A tryptophan, followed by two phenylalanines and two glycines, marks the largely helical site on a Simiduia dehydrogenase against which this nanobody is modelled. The structures and binding effects described here are computed estimates, and only experiments could confirm them.

Target sequence: MSQPTTYLQHHIALINELISVAEKLLAMNTLREPQQEALYEQLQQLAKADADEDFYVLGQSILVKIVAAWPQLTPNISRDLFWFFGGDCLQYMPDEEIANYQALDEARHVADSADQPFDIATEKAKIFGLH

Starting nanobody: EVQLVESGGGLVQPGGSLRLSCAASGFFINKWYMSWVRQAPGKGLEWVSYISHGGFETNYADSVKGRFTISRDNSKNTLYLQMNSLRAEDTASYYCARHRGSSTTPDVWGQGTLVTVSS

The predicted pose of the binder on its target:
């Protein structure tokens, strides 16, 4: 029996996708920047971490550093991850996008309160497509 | 509608304590840096404290460090300021504020709650 992807598992999968792109970029680069290698290692550690208070602060810090220092990787950061980590990441999100993610979080809260499953992909399509 | 509503202000004697609350509605605070800002009568705005969205990172103005504690309860969608060892110079209207990050100006403000420290 397959299990629905949890909210956390969804975002860990997105981090792992970002790690895969980062790995390819480093393999293709004839000159490796130490900061980019450090960020790659930090992403790997983030994907393995327990989701405690430090996890979200660390995640936002890593993403902000990628935006500042790794422009080739930046377009591959899922918008879901900016919202998921929040904090300083919100500076990269327009008001309409924030409103959509807030609505998605409200829908998830309702589903959780009713002890109902929440299908992230389906709810994103409804909320983001409706504008 | 996005709102922040402060409460818990009042009259207190020097050396006393108060706990301010800031209830958020129309959004969940768990994604946002939050802060307290105060304005003494006839004075400008003075930043008091901020707290990161996860609660791990806090910072305080030197004038309140060691006496005030900012905290948040994301499950109750509420920000707090515990004020201990109150002094006359702490008399002010206290506002909570929402930020997109640690170094941005607030985009949502509360209406304020008055704290008066007097004998």
């Amino acid at each position: 029996m397959s299990q629905p992807t949890t909210y956390l598992q969804h975002h860990i999968a997105l981090i792992n996708e970002l790690i895969s792109v980062a790995e390819k970029l480093l393999a293709m680069n004839t000159l490796r920047e130490p900061q980019q290698e450090a960020l790659y290692e930090q992403l790997q550690q983030l994907a393995k971490a327990d989701a405690d208070e430090d996890f979200y602060v660390l995640g936002q810090s890593i993403l902000v550093k990628i935006v500042a220092a790794w422009p080739q990787l930046t377009p591959n950061i899922s918008r879901d991850l900016f919202w998921f980590f929040g904090g300083d990441c919100l500076q990269y999100m327009p008001d309409e996008e924030i409103a959509n993610y807030q609505a998605l979080d409200e829908a998830r809260h309702v589903a959780d309160s009713a002890d109902q499953p929440f299908d992230i992909a389906t709810e994103k399509a409804k909320i983001f497509g409706l504008h | 509608e996005v709102q922040l509503v402060e409460s818990g202000g009042g009259l207190v004697q020097p050396g006393g304590s108060l706990r301010l609350s800031c209830a958020a509605s129309g959004f969940f605070i768990n994604k946002w840096y939050m802060s307290w800002v105060r304005q003494a009568p006839g004075k400008g705005l003075e930043w008091v404290s901020y707290i990161s969205h996860g609660g791990f990172e806090t910072n305080y103005a030197d004038s309140v460090k060691g006496r005030f504690t900012i905290s948040r309860d994301n499950s109750k969608n509420t920000l707090y300021l515990q004020m201990n060892s109150l002094r006359a110079e702490d008399t002010a209207s206290y506002y909570c504020a929402r930020h997109r990050g640690s170094s941005t100006t607030p985009d949502v403000w509360g209406q304020g709650t008055l704290v008066t420290v007097s004998s």

Residues are numbered sequentially along each chain, without an antibody numbering scheme. Initially, the nanobody's CDR1 loop places Phe28 on target Asp105, Glu106 and His109, Lys31 on target Trp83, and Trp32 on target Leu90 and Ile98. CDR2 approaches the target's glycine pair, and CDR3 lies along target residues Asp88 to Asp95. Each step alters the nanobody's working design, the best so far.

Step 1 combines F27S, F56M and R100L. Binder Phe27 only grazes target Gln102, and Phe56 grazes target Asp54 and Val57. Arg100 packs against target Leu90, hydrogen-bonds to the Met93 backbone and forms a salt bridge with Asp95. The combination is predicted to be severely damaging and yields no reliable binding pose. Leucine cannot make arginine's polar bonds, a plausible cause, although the other substitutions may contribute.

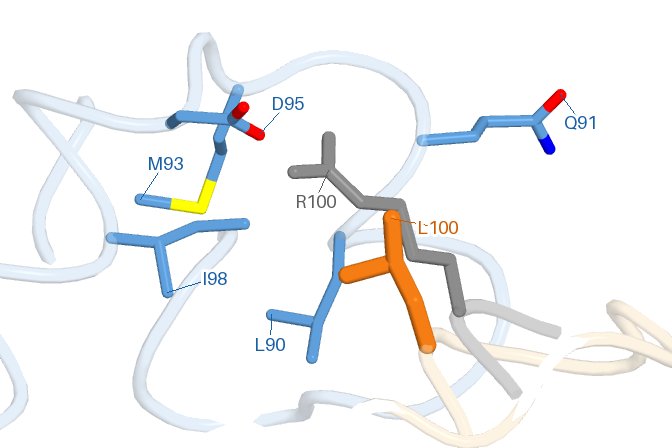
R100L is shown near target Leu90, Met93 and Asp95, with the old side chain in gray, the new one in orange and target residues in blue. Each close-up shows one of several predicted models, with close polar atoms joined by dashes; the discussion ignores those that don't recur across predictions.

Step 2, S102G, removes a CDR3 side chain from a residue that hydrogen-bonds to target Asp88 through both its hydroxyl and its backbone. This is expected to hurt. Glycine keeps only the backbone bond, and binder Arg100 takes over from Thr104 in packing on target Gln91. The hydroxyl probably helps hold the loop against the aspartate.

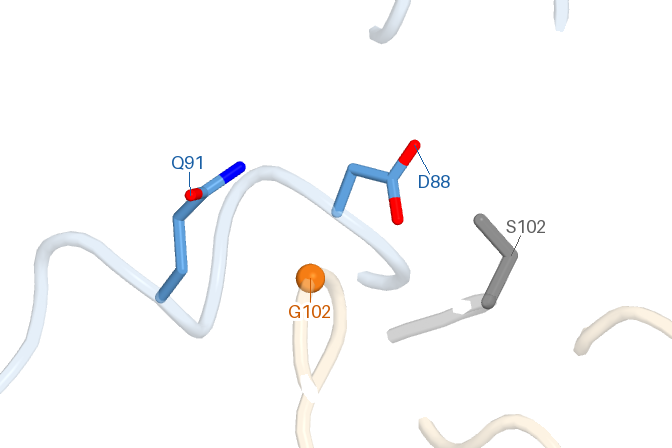
S102G is shown near target Asp88 and Gln91, with the old binder laid onto the new pose.

In step 3, G54T replaces a CDR2 glycine that barely reaches target Glu53. The substitution is predicted to be advantageous and enters the working design. Thr54 packs on target Val57, as binder Phe56 now does, and binder Arg100 gains contact with target Ile98. Threonine's methyl group suits a valine surface and likely fills space that glycine leaves empty.

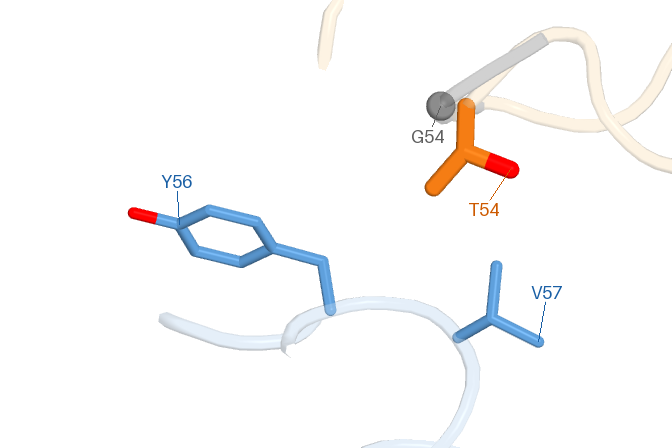
G54T is shown beside target Tyr56 and Val57.

Step 4 makes F28L, where the binder's aromatic ring lies across target Asp105, Glu106 and His109. The predicted effect is damaging. Leucine merely brushes His109, while binder Phe27 loses its packing on target Gln102 and binder His53 its packing on target Gln60. Hydrophobicity alone appears insufficient here, with a broad, flat ring covering the helix better.

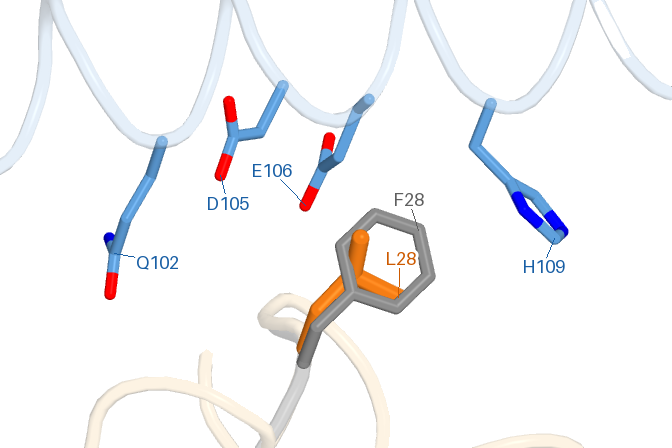
F28L is shown with target Gln102, Asp105, Glu106 and His109.

K31I, F56L and G101K together form step 5. Binder Lys31 packs on target Trp83, hydrogen-bonds to the backbones of Trp83 and Phe84, and shares a backbone-to-backbone bond with Gly87. Binder Phe56 rests on target Val57, and Gly101 skims target Gly87 and Asp88. The set is expected to hurt badly, and no dependable pose emerges. Isoleucine has no side-chain donor for the backbone carbonyls, which may matter, but the three effects cannot be separated.

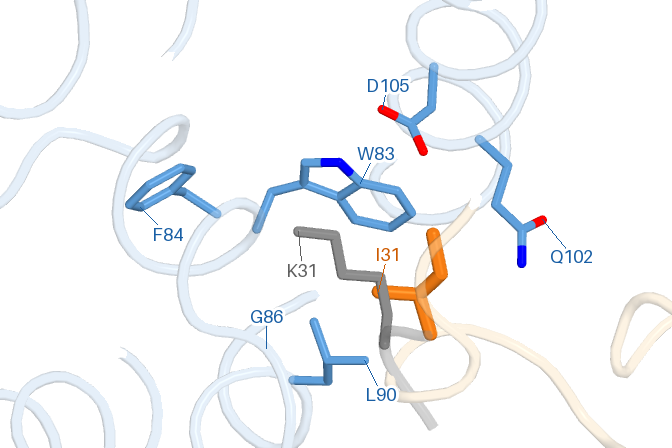
K31I is shown near target Trp83, Phe84 and Gly86.

Step 6, R100G, deletes the binder side chain that packs on target Leu90 and Ile98 and bonds to Met93 and Asp95. Its removal is predicted to be damaging. Glycine makes only glancing contact with target Gly87, Asp88, Leu90 and Gln91. This single substitution suggests that the site benefits from a long nonpolar stem ending in a positive charge.

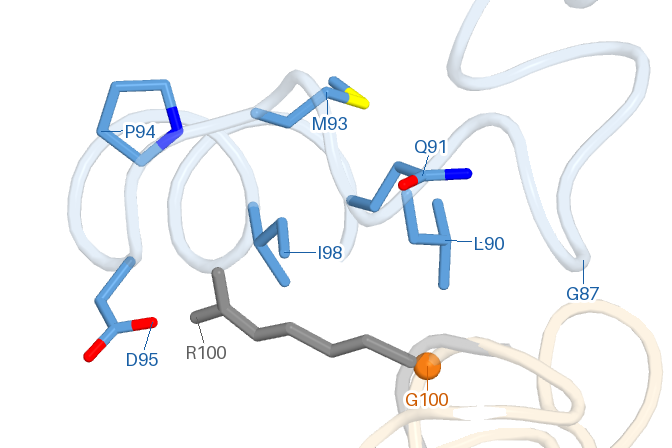
R100G is shown with target Leu90, Met93, Asp95 and Ile98.

Step 7 tests K31R, at the binder lysine bonded to the backbones of target Trp83, Phe84 and Gly87. Arginine is predicted to be tolerated, with no clear gain, so lysine stays. It keeps the Trp83 and Gly87 bonds, packs on Trp83, Phe84 and Gly86, and adds a hydrogen bond to target Tyr7 and a salt bridge to Asp105. It also loses the Phe84 bond and approaches the like-charged target Arg108, which may cancel those gains.

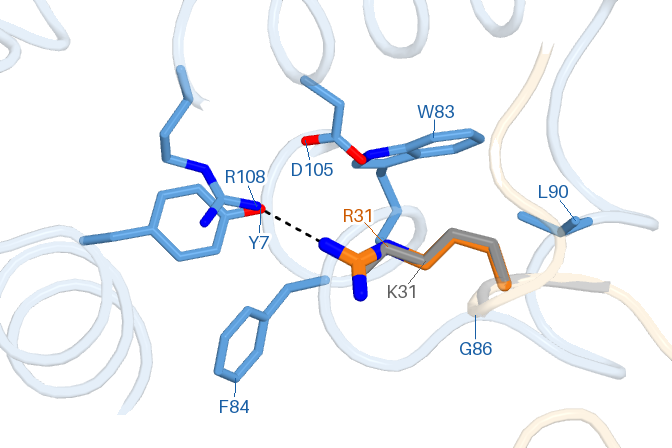
K31R is shown among target Tyr7, Trp83, Phe84, Asp105 and Arg108.

Step 8 pairs F28V with Y33M, replacing the binder rings that lie on target Asp105, Glu106 and His109 and on target Gly87, respectively. A strongly damaging effect is predicted. Val28 only brushes target Gln102, and Met33 scarcely reaches Gly87 and Asp88. Binder Arg100 gains packing and a backbone bond at target Gln91, but these apparently cannot make up for the lost aromatic packing.

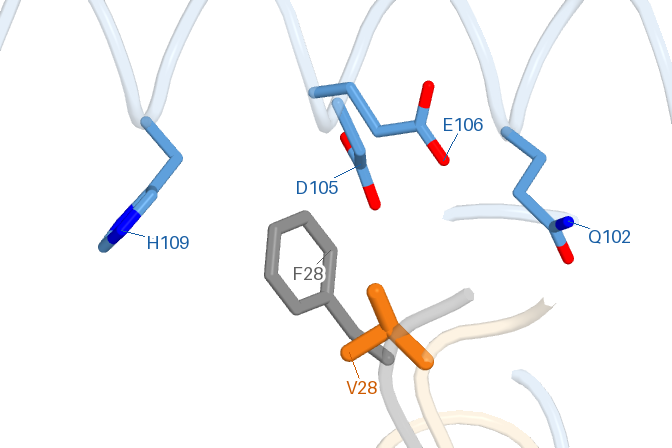
F28V is shown near target Gln102, Asp105, Glu106 and His109.

In step 9, G101F adds a ring where the binder's glycine skims target Gly87 and Asp88. The modelled effect is neutral, and the working design is unchanged. Phe101 packs on target Asp88 and Gln91, and binder Tyr33 reaches Asp88, but binder Arg100 loses its packing on target Leu90. There seems to be room for a ring, with one contact traded for others.

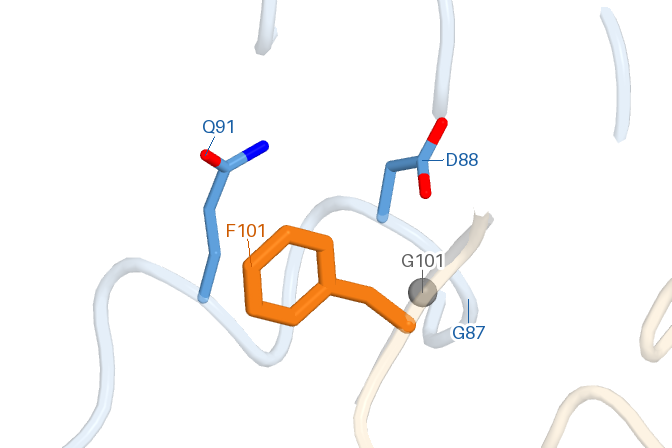
G101F is shown beside target Gly87, Asp88 and Gln91.

Step 10 introduces Y33T and R100P. Binder Tyr33 covers target Gly87, and Arg100 engages target Leu90, Met93, Asp95 and Ile98. Together the substitutions are expected to hurt severely. Thr33 makes no stable contact. Pro100 keeps Leu90 and forms a backbone bond with target Gln91, but gives up the other three partners. Both replacements are probably too short for the original contacts, and proline also lacks the charge.

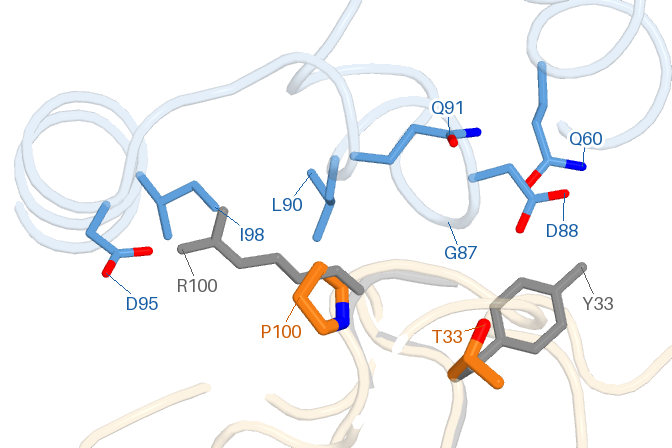
R100P and Y33T are shown with target Gly87, Leu90, Gln91 and Asp95.

Step 11 combines R100K, at the same arginine bridging to target Asp95, with D107N, at a CDR3 aspartate that has no stable target contact. The pair is predicted to be advantageous, and both are carried forward. Lys100 reproduces arginine's contacts, and Asn107 stays clear of the target. Binder Tyr33 gains target Asp88, while binder Phe27 loses target Gln102. These small shifts do not explain the gain, and neither substitution can be credited alone.

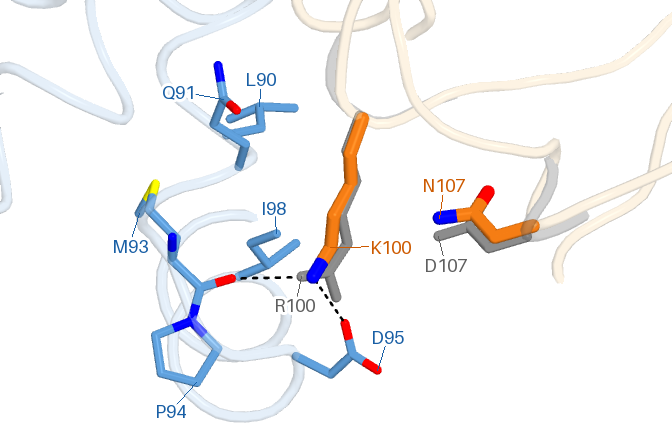
R100K and D107N are shown with target Leu90, Met93, Asp95 and Ile98.

Step 12 makes F28G and K100L, altering the binder ring on target Asp105, Glu106 and His109 and the lysine paired with target Asp95. The prediction is severely damaging, with no trustworthy pose. Losing a ring and a salt bridge at once likely removes support from two separate parts of the site.

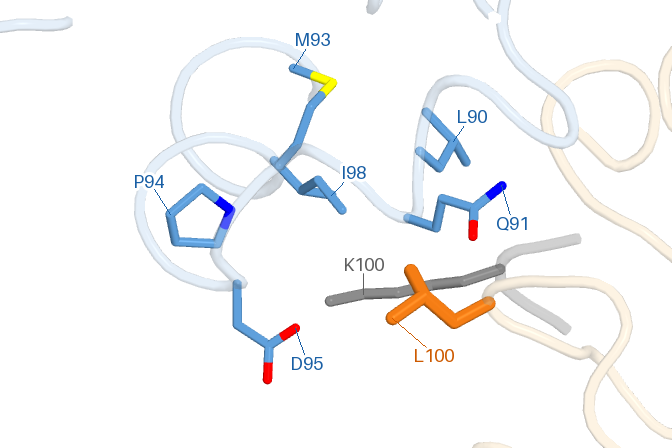
K100L is shown near target Leu90, Met93 and Asp95, with the variant laid onto the earlier design's pose.

Step 13 changes the same two residues, on the His109 helix face and at the Asp95 salt bridge, through F28K and K100Y. This pair is also expected to hurt greatly, and the nanobody finds no convincing placement. Lysine might seem suited to target Asp105 and Glu106, but it lacks a flat face, and tyrosine offers Asp95 no charge. Either loss could be responsible.

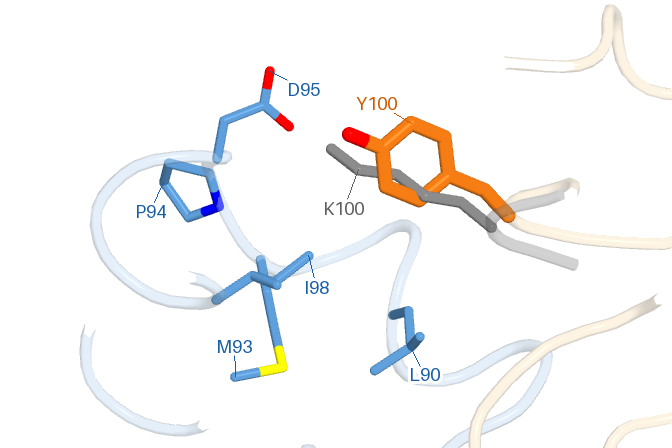
K100Y is shown near target Leu90, Asp95 and Ile98, with the variant laid onto the earlier design's pose.

In step 14, F56W enlarges the binder ring on target Val57, and G101T replaces the glycine near target Gly87 and Asp88. The two are predicted to be damaging. Trp56 spreads across target Glu53, Asp54 and Val57, and Thr101 packs on Gln91. The added contacts do not account for the decline, although covering acidic groups with a bulky ring may carry a cost.

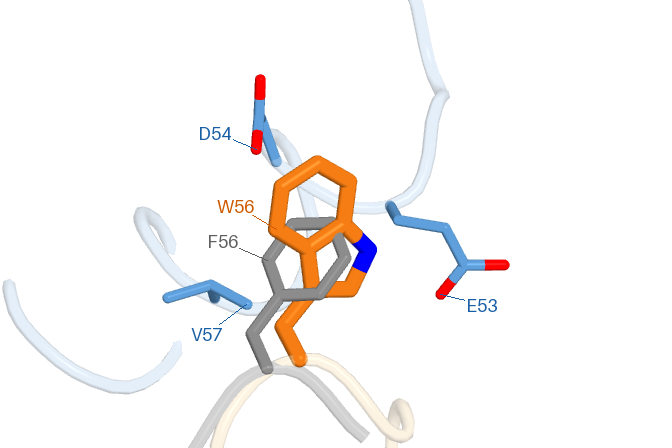
F56W is shown against target Glu53, Asp54 and Val57.

Step 15, H53Y, replaces a CDR2 histidine that hydrogen-bonds to the target's Phe85 backbone and packs on Gly86 and Gly87. This substitution alone is expected to hurt badly. Tyrosine bonds to the backbones of target Tyr56 and Phe85 and packs on Gln60, Phe85 and Gly87, but loses Gly86. Such plentiful contacts leave the result unexplained; possibly the longer side chain fits poorly so close to the backbone.

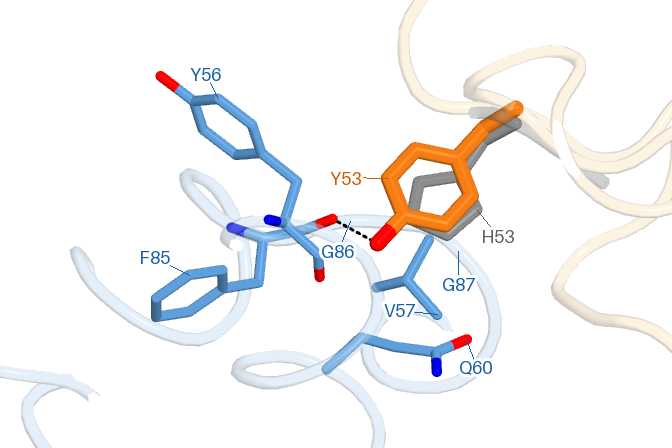
H53Y is shown among target Tyr56, Gln60, Phe85, Gly86 and Gly87.

Step 16 restores two starting residues through T54G and K100R. Binder Thr54 packs on target Val57, and Lys100 engages target Leu90, Met93, Asp95 and Ile98. The reversal is predicted to be strongly damaging. Gly54 and binder Phe56 both lose Val57, and Arg100 keeps only Leu90 and Asp95. Binder Tyr33 trades target Asp88 for a hydrogen bond to Gln60. The loss fits the benefit of threonine in step 3, though arginine may share responsibility.

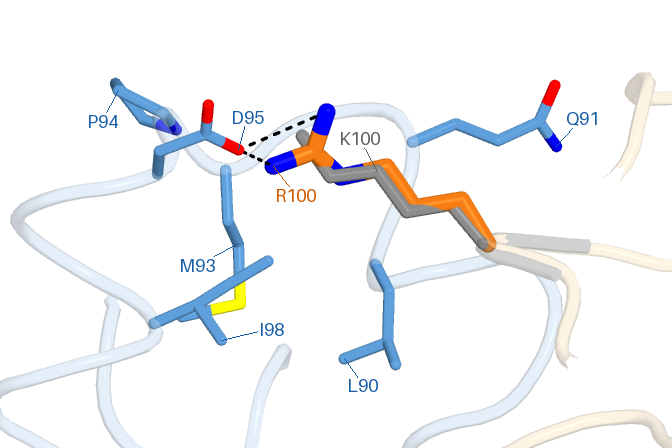
K100R is shown with target Leu90, Met93, Asp95 and Ile98.

Step 17 combines Y33F, G101Y and S103D. Binder Tyr33 packs on target Gly87 and Asp88, Gly101 barely reaches them, and Ser103 has no stable target contact. The combination is expected to help, and all three join the working design. Phe33 preserves the packing without a hydroxyl, Tyr101 packs on target Asp88 and Gln91, and Asp103 stays off the target, while binder Lys100 loses target Ile98. The new ring may contribute, but phenylalanine makes the same contacts in step 9 without a predicted gain, so the source of the benefit is uncertain.

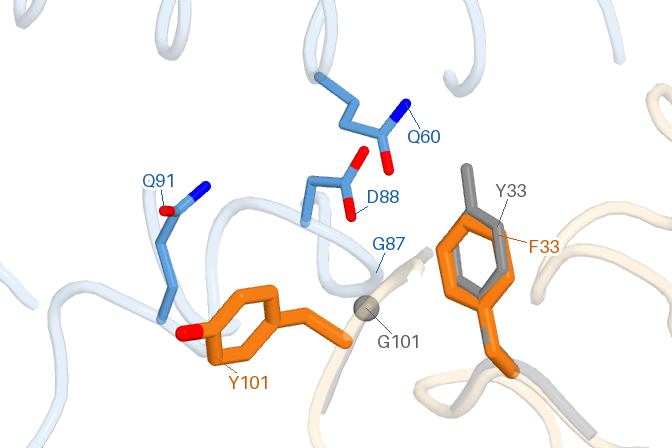
Y33F and G101Y are shown with target Gln60, Gly87, Asp88 and Gln91.

The best design overall carries Y33F, G54T, R100K, G101Y, S103D and D107N. It is predicted to bind far better than the starting nanobody, and its interface is modelled with confidence.

Final nanobody: EVQLVESGGGLVQPGGSLRLSCAASGFFINKWFMSWVRQAPGKGLEWVSYISHTGFETNYADSVKGRFTISRDNSKNTLYLQMNSLRAEDTASYYCARHKYSDTTPNVWGQGTLVTVSS

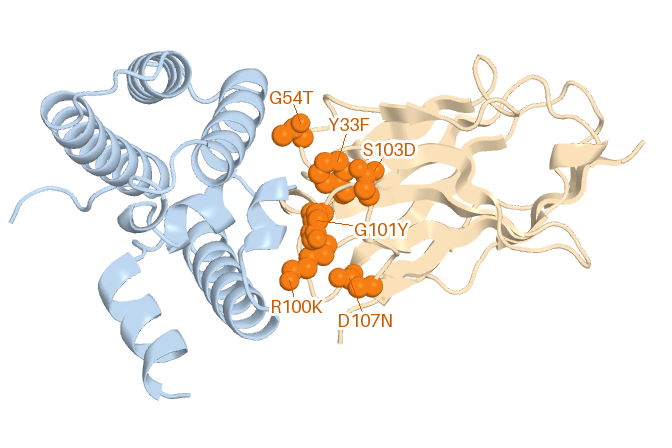
The whole final complex is shown with the target in pale blue, the binder in pale orange and the side chains that differ from the start as orange spheres.

For this target, the predictions favor a flat aromatic ring at binder position 28, across target Asp105, Glu106 and His109, and a long, positively charged side chain at 100, passing over target Leu90 to Met93 and Asp95. Position 31 accepts lysine or arginine against the target's Trp83 backbone. Histidine at 53 suits the target's Phe85 backbone and glycine pair, threonine at 54 supplies packing on target Val57, and serine at 102 bonds to target Asp88.

Rings at binder positions 32, 33, 56 and 101 complete the modelled interface, although their individual value is less certain. The predictions argue against leucine at 28, tyrosine at 53 and glycine at 54, 100 or 102. Combinations that remove the ring at 28 or 33, or the charge at 31 or 100, also fare poorly, and additional contacts alone do not ensure better predicted binding.